The target is ribosome-binding factor A from Cyanobacterium stanieri.

Target sequence: MANSRRIEKVSSLIKREVSQMLISEIKDDRVGAGMVSITHVEVSGDLQHAKIFVSIYGTAEAKRETMEGLKACTPFVRRSLGQKISLRHTPEIRFREDSSLEKGDQLIQLINRITPLEEEEIGAEE

Starting binder: MSAEEIKSILKDFQKLLDAYQDAEDAGDKEAMEKVREELKKLFKERLGEPGEEFFEVGEKLGLSVDQIVMILMQRMYKKLRLLEAQ

Computed backbone of the complex, before any changes:
Amino acid sequence: MANSRRIEKVSSLIKREVSQMLISEIKDDRVGAGMVSITHVEVSGDLQHAKIFVSIYGTAEAKRETMEGLKACTPFVRRSLGQKISLRHTPEIRFREDSSLEKGDQLIQLINRITPLEEEEIGAEE
Amino acid sequence: MSAEEIKSILKDFQKLLDAYQDAEDAGDKEAMEKVREELKKLFKERLGEPGEEFFEVGEKLGLSVDQIVMILMQRMYKKLRLLEAQ
Repeated sequence: MANSRRIEKVSSLIKREVSQMLISEIKDDRVGAGMVSITHVEVSGDLQHAKIFVSIYGTAEAKRETMEGLKACTPFVRRSLGQKISLRHTPEIRFREDSSLEKGDQLIQLINRITPLEEEEIGAEE
Repeated sequence: MSAEEIKSILKDFQKLLDAYQDAEDAGDKEAMEKVREELKKLFKERLGEPGEEFFEVGEKLGLSVDQIVMILMQRMYKKLRLLEAQ
């Protein structure tokens, strides 16, 4: 069984590597429905399981689609972790929504000003 | 914003994100704060006042520096992917 220092180190490593995957490697459109950040990672004492807690910014529908996409991408994430970290056994991965998210609308509005995904002047649509 | 500009911005943010995470892994809070200040400047320099405000609002909402950068970079990669698919 791993001590608390090793558990913290593995948790930090998983958080760092999965964050990078979410930034640039996971291209499933459902995962992109909301914006995702990892709040923390919980690793079991035997290092066999990891829960990855995420905050998702968006509508209720966007949050639901994002969680479905993360679930679908779980095998890819676990395989990529196995290639990137030096553990005897790569942990089974589970994504969990951290429902403490509040006031994310302002972040969404600002990010849309920085990088609009659609042209603003292209036709009015309802 | 062009695909080339997005790639340049992403490269700059990736370097500082790596530096921040390296400082965090080392437990070096002084280095973390130095990189945080550099990131705050980068948000303003590359993304203007909306970028500076995004960083400030993110911290006010309780997001860590790396979370704020992660959200921005996800959005910029998504934009890059859409532009390059045209």

Every structure here is predicted, and every effect is computed from the modelled interface rather than measured.

## Design 1

Might Y77F/R81Q be expected to bind the target more poorly than the starting binder?

No; binding should be similar. In binder helix 4, phenylalanine rests against target I23 and S24 as tyrosine does, suggesting the hydroxyl is dispensable. Glutamine largely gives up arginine's contact with target K27.

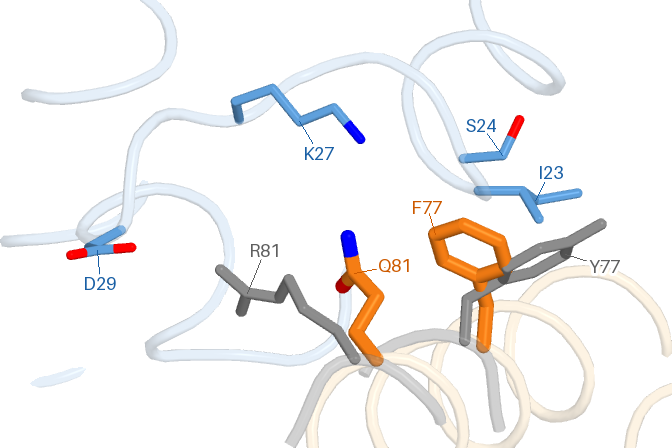
Y77F/R81Q near target I23, S24 and K27, with old side chains gray, new ones orange and target residues blue. Dashes in these pictures mark polar contacts in a single prediction; only those that persist from model to model count as bonds in the text.

## Design 2

What verdict describes the predicted binding consequence of L17V/K78G?

Decline. In helix 1, valine loses leucine's faint contact with target I23. In helix 4, glycine loses lysine's hydrogen bond to the target G32 backbone and most contact with target L117. Glycine may also loosen the helix, though neither substitution is tested alone.

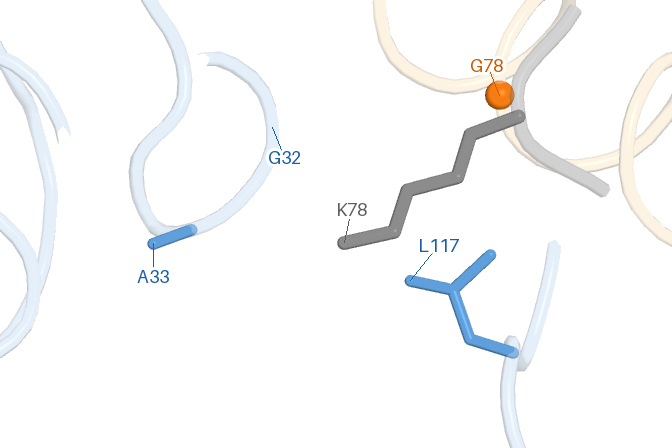
K78G with target G32, A33 and L117.

## Design 3

How does L63A compare with the running best?

It probably binds about as well. This binder loop leucine lies against target Y57, while alanine only grazes target Y57 and L101. The leucine's contact appears to contribute little.

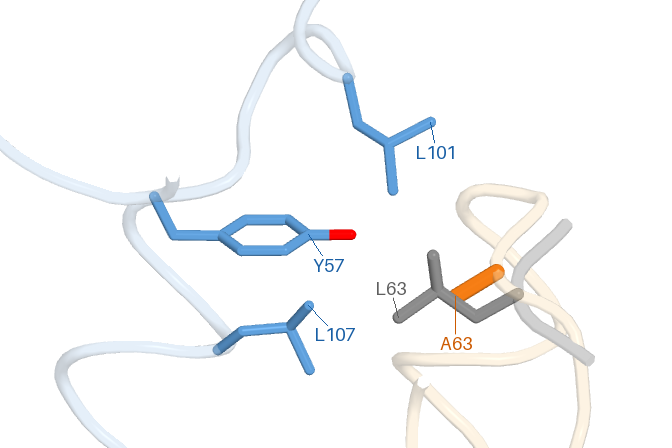
L63A with target Y57, L101 and L107.

## Design 4

Might K79M be expected to weaken binding?

No; similar binding is expected. In helix 4, methionine drops lysine's hydrogen bond to the target P116 backbone, keeps contact with target L117 and reaches T115. The new packing may offset the lost bond.

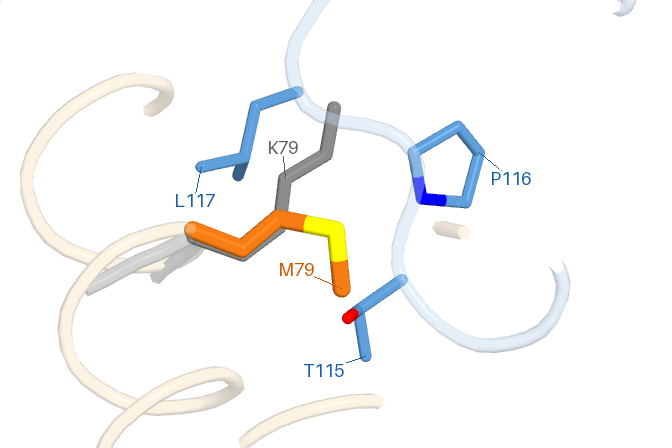
K79M with target T115, P116 and L117.

## Design 5

What effect on binding is predicted for Y77E?

None. Glutamate sits against target I23 and S24 in place of tyrosine, so this helix 4 position seems not to need a ring.

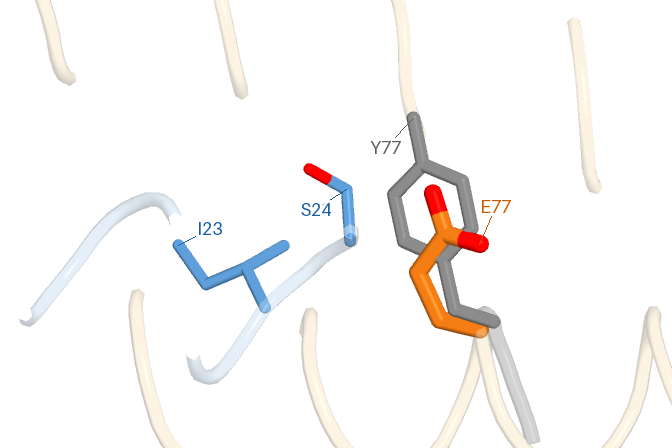
Y77E with target I23 and S24.

## Design 6

How does L61Y/M70L fare against the running best?

The two probably match. In helix 3, tyrosine keeps leucine's contact with target L107 but not K103. In helix 4, leucine preserves methionine's contacts with target S19, I23 and S37, losing L22 at no apparent cost.

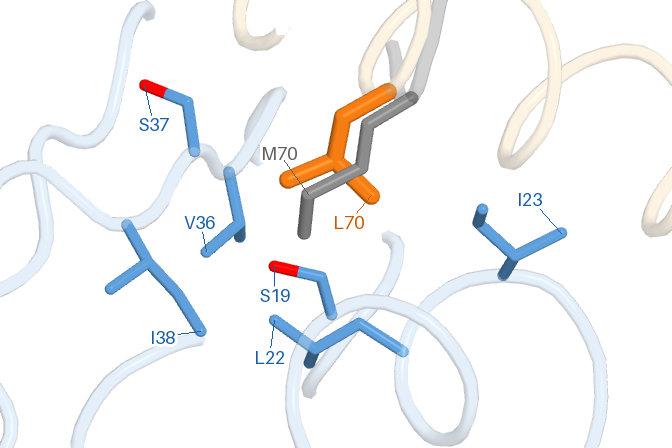
M70L with target S19, L22, I23 and S37.

## Design 7

Should poorer binding be expected from K78I?

No; predicted binding is similar. Isoleucine loses the hydrogen bond to target G32 but still leans on target L117. That bond therefore looks dispensable, and its loss is unlikely to explain the decline with L17V/K78G.

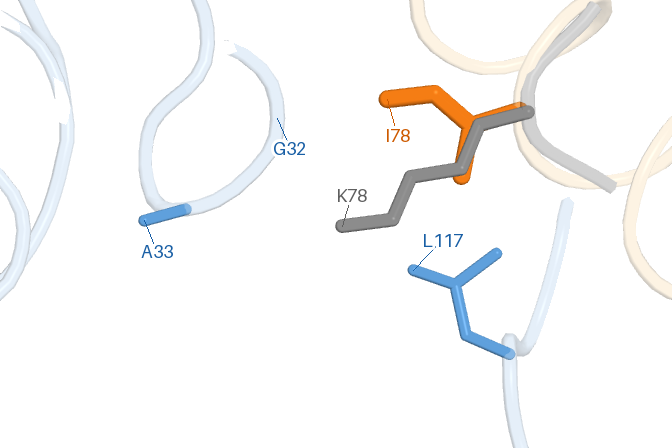
K78I with target G32, A33 and L117.

## Design 8

Which word sums up the modelled effect of Q21E/D66E on binding?

None. In helix 1, glutamate exchanges glutamine's hydrogen bond to target R16 for a salt bridge, perhaps redundant because binder D22 and D25 already pair with that arginine. In helix 4, D66E loses a marginal contact with target K15.

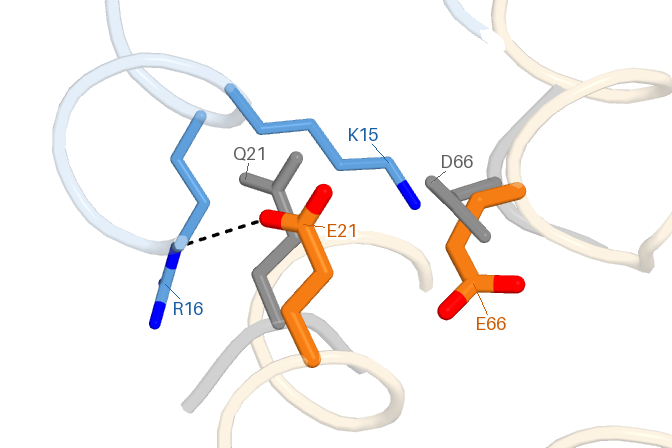
Q21E/D66E with target K15 and R16.

## Design 9

Where does P50A/K79V stand relative to the running best?

It is probably level with it. Alanine in helix 3 meets target R113 as proline does. Valine in helix 4 retains target L117 but loses lysine's bond to the target P116 backbone, which again appears optional.

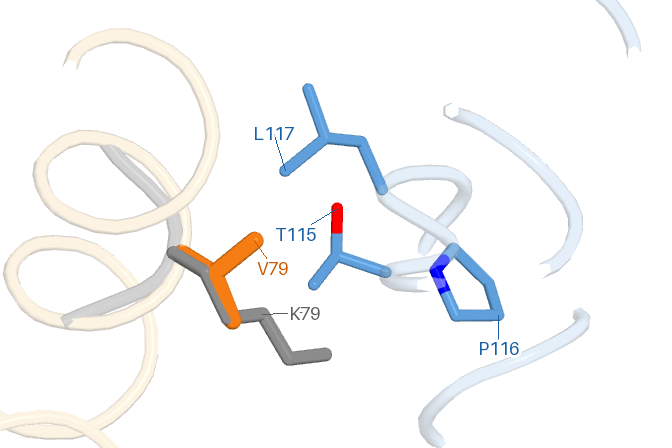
K79V with target T115, P116 and L117.

## Design 10

Might Q21W be expected to bind the target more poorly?

No; it is predicted to bind far better, and becomes the running best. Tryptophan gives up glutamine's hydrogen bond to target R16 but lies against both that arginine and target S19. A broad aromatic ring suits arginine's flat, positively charged group and can cover more surface, which plausibly explains the gain.

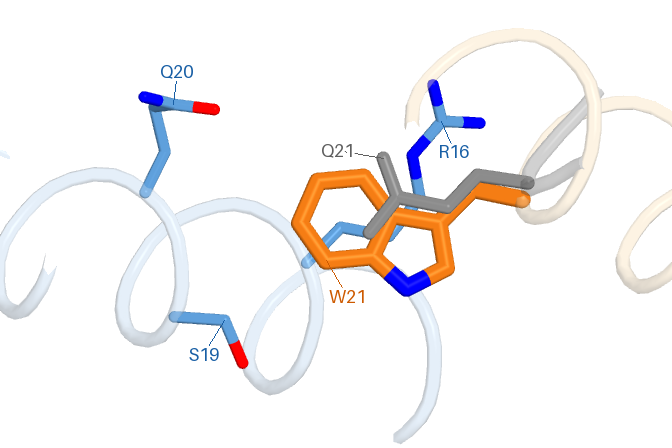
Q21W with target R16, S19 and Q20.

## Design 11

What is the expected binding consequence of adding F54L/L63W?

Decline. In helix 3, leucine meets the same target residues as phenylalanine, L107, L110, I111 and I114, but may fill this hydrophobic patch less fully. The loop tryptophan reaches beyond target Y57 to L101, G104, L107 and the E102 backbone, while binder Q67 loses its hold on target S37. Either substitution could be responsible.

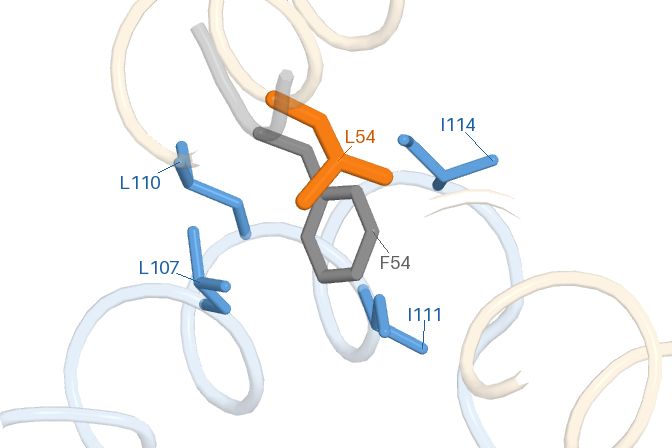
F54L with target L107, L110, I111 and I114.

## Design 12

How does E24A measure up to the running best?

It probably performs equally. The helix 1 glutamate only brushes target K15, so little seems lost when alanine makes no lasting contact.

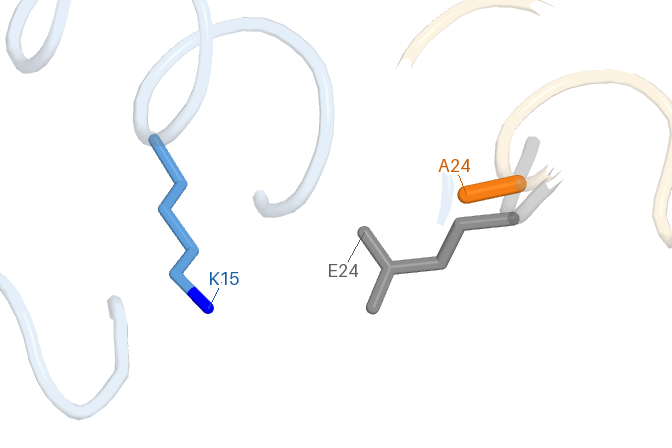
E24A with target K15.

## Design 13

Is I71M/L83F expected to reduce binding?

Yes, poorer binding is expected. In helix 4, methionine keeps isoleucine's contacts with target M35 and Y57 and adds V36 and S37, while binder L72 loses target I111. Position 83 has no stable target contact with either side chain. Branched isoleucine may fit better than flexible methionine, but the contacts do not settle the cause.

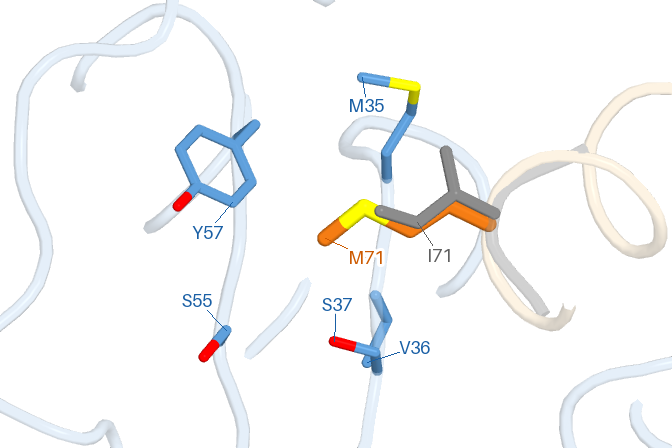
I71M with target M35, V36, S37 and Y57.

## Design 14

What verdict captures the predicted effect of W21F/K78P on binding?

Decline, and a large one. The smaller phenylalanine ring keeps target R16 but loses S19. Proline loses lysine's contacts with target G32 and L117 and, lacking a backbone amide hydrogen, may disrupt helix 4. Their shares of the damage cannot be separated.

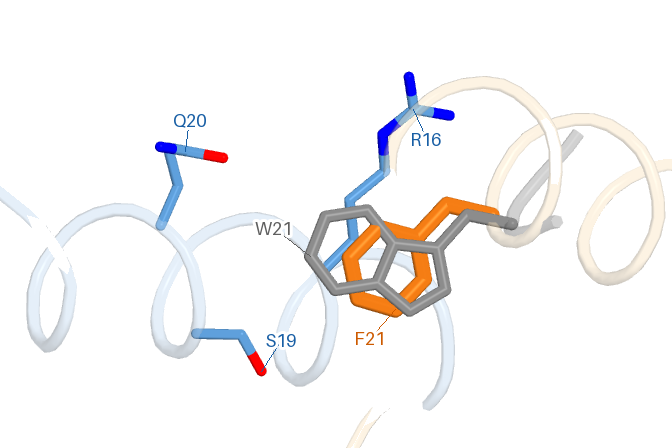
W21F with target R16, S19 and Q20.

## Design 15

How does D25E/L61D compare with the running best?

It probably outperforms it, and is carried forward with W21. In helix 1, glutamate keeps the salt bridge to target R16 but loses the hydrogen bond to target S12, while binder D18 gains a bridge to the same arginine. In helix 3, aspartate only skims target K103 and L107, where leucine sits snugly. Better charge pairing around the arginine may help, though neither substitution is isolated.

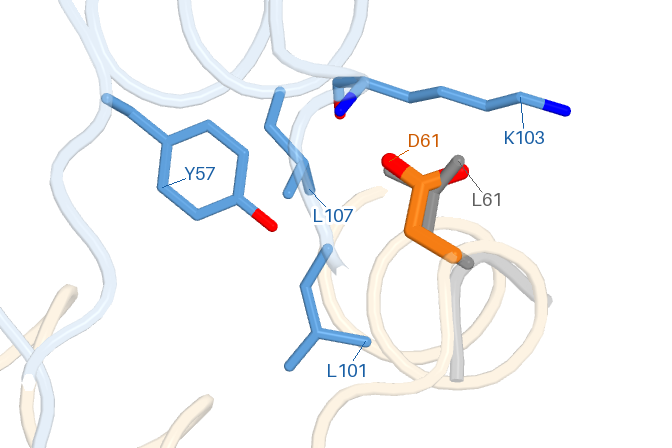
L61D with target Y57, L101, K103 and L107.

## Design 16

Might D18Q/M76S be expected to bind less well?

Yes, weaker binding is predicted. Neutral glutamine in helix 1 loses the salt bridge to target R16 and only grazes Q20. Serine in helix 4 surrenders most of methionine's contact with target T115. Lost charge pairing, lost packing or both could account for it.

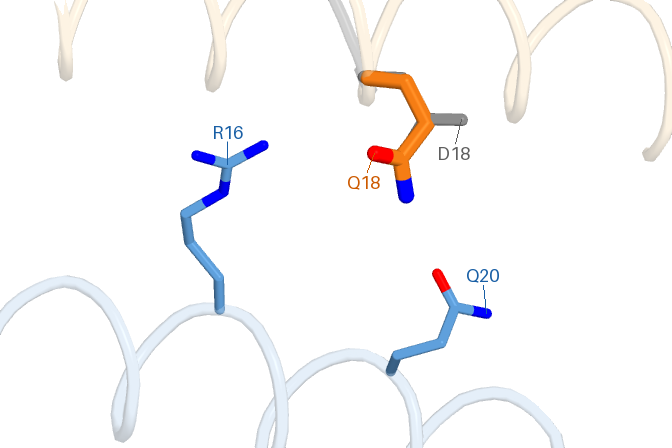
D18Q with target R16 and Q20.

## Design 17

What is the computed binding consequence of Q14A/L63F?

Decline, by a wide margin. Alanine removes a helix 1 hydrogen bond to target Q20. The loop phenylalanine keeps target Y57 and adds L101 and L107, but binder Q67 and I71 lose contact with target I38 and S37, respectively. As with L63W, a bulky ring may unsettle its neighbours, although the missing hydrogen bond could matter as much.

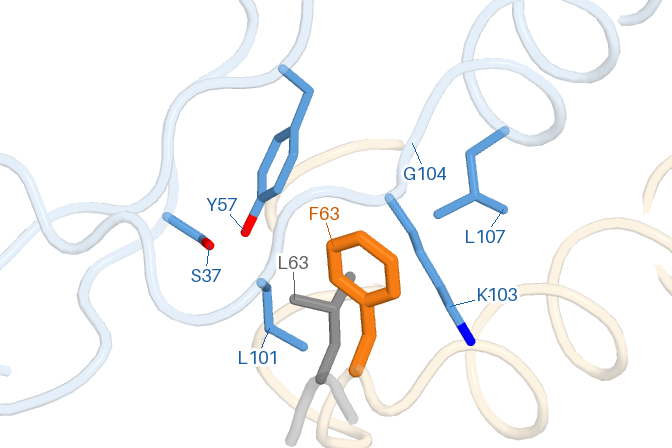
L63F with target Y57, L101 and L107.

## Design 18

How does P50D/R81H fare beside the running best?

It probably matches it. In helix 3, aspartate turns proline's contact with target R113 into a salt bridge and also meets L110 and I114. In helix 4, histidine hydrogen-bonds to target K27, whereas arginine only brushes S24. These added contacts bring no evident advantage.

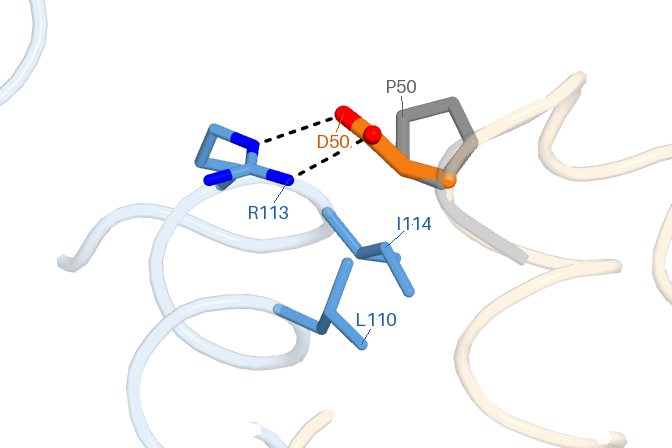
P50D with target L110, R113 and I114.

## Design 19

Would M70A/K78R be expected to bind more poorly?

No; better binding is predicted, and it becomes the running best. In helix 4, alanine keeps target I23 but sheds methionine's contacts with S19, L22 and S37. Arginine stays against target L117 without lysine's bond to G32. Elsewhere, binder D61 gains a hydrogen bond to target Y57, and binder P50 reaches target I114. The binder may settle into a better fit, but neither substitution can be credited alone.

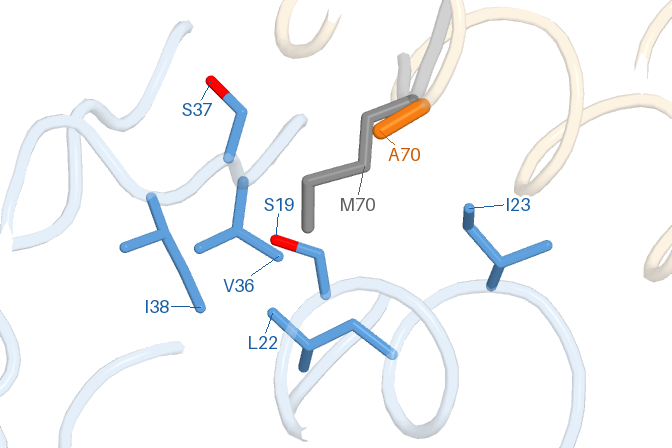
M70A with target S19, L22, I23 and S37.

## What the predictions favor

The best design overall carries Q21W/D25E/L61D/M70A/K78R. It is predicted to bind far better than the starting binder, with a confidently modelled interface.

Final binder: MSAEEIKSILKDFQKLLDAYWDAEEAGDKEAMEKVREELKKLFKERLGEPGEEFFEVGEKDGLSVDQIVAILMQRMYRKLRLLEAQ

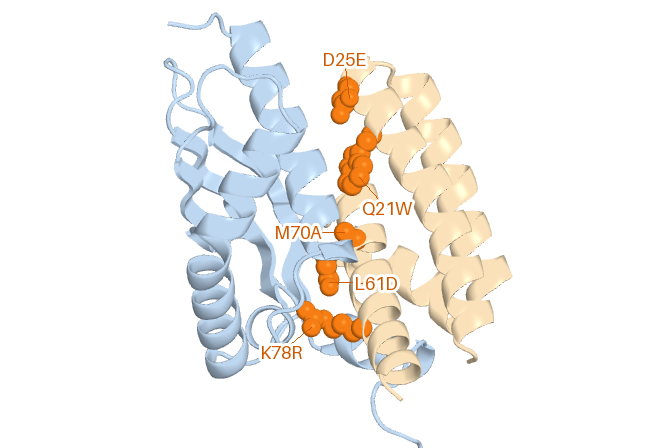
The final complex, with the target pale blue, the binder pale orange and side chains that differ from the start as orange spheres.

In binder helix 1, the predictions most clearly favor tryptophan at 21, against target R16 and S19. They also support acidic side chains at 18, 22 and 25 around that arginine, and a glutamine at 14 bonded to target Q20.

Hydrophobic contact comes from binder F54, against target L107, L110, I111 and I114, and from binder I71, against target M35 and Y57. Both appear worth keeping, as does binder M76, though each is changed only in a pair. Binder Q74 and R75 bond to the target backbone but are untested. Aspartate at 61 is favored alongside E25, and a small residue at 70 alongside arginine at 78. Binder positions 24, 50, 77, 79 and 81 tolerate the replacements tried.

On the evidence of paired substitutions, the predictions favor avoiding glycine or proline at binder position 78 and large aromatic rings at 63, even where those rings add contacts.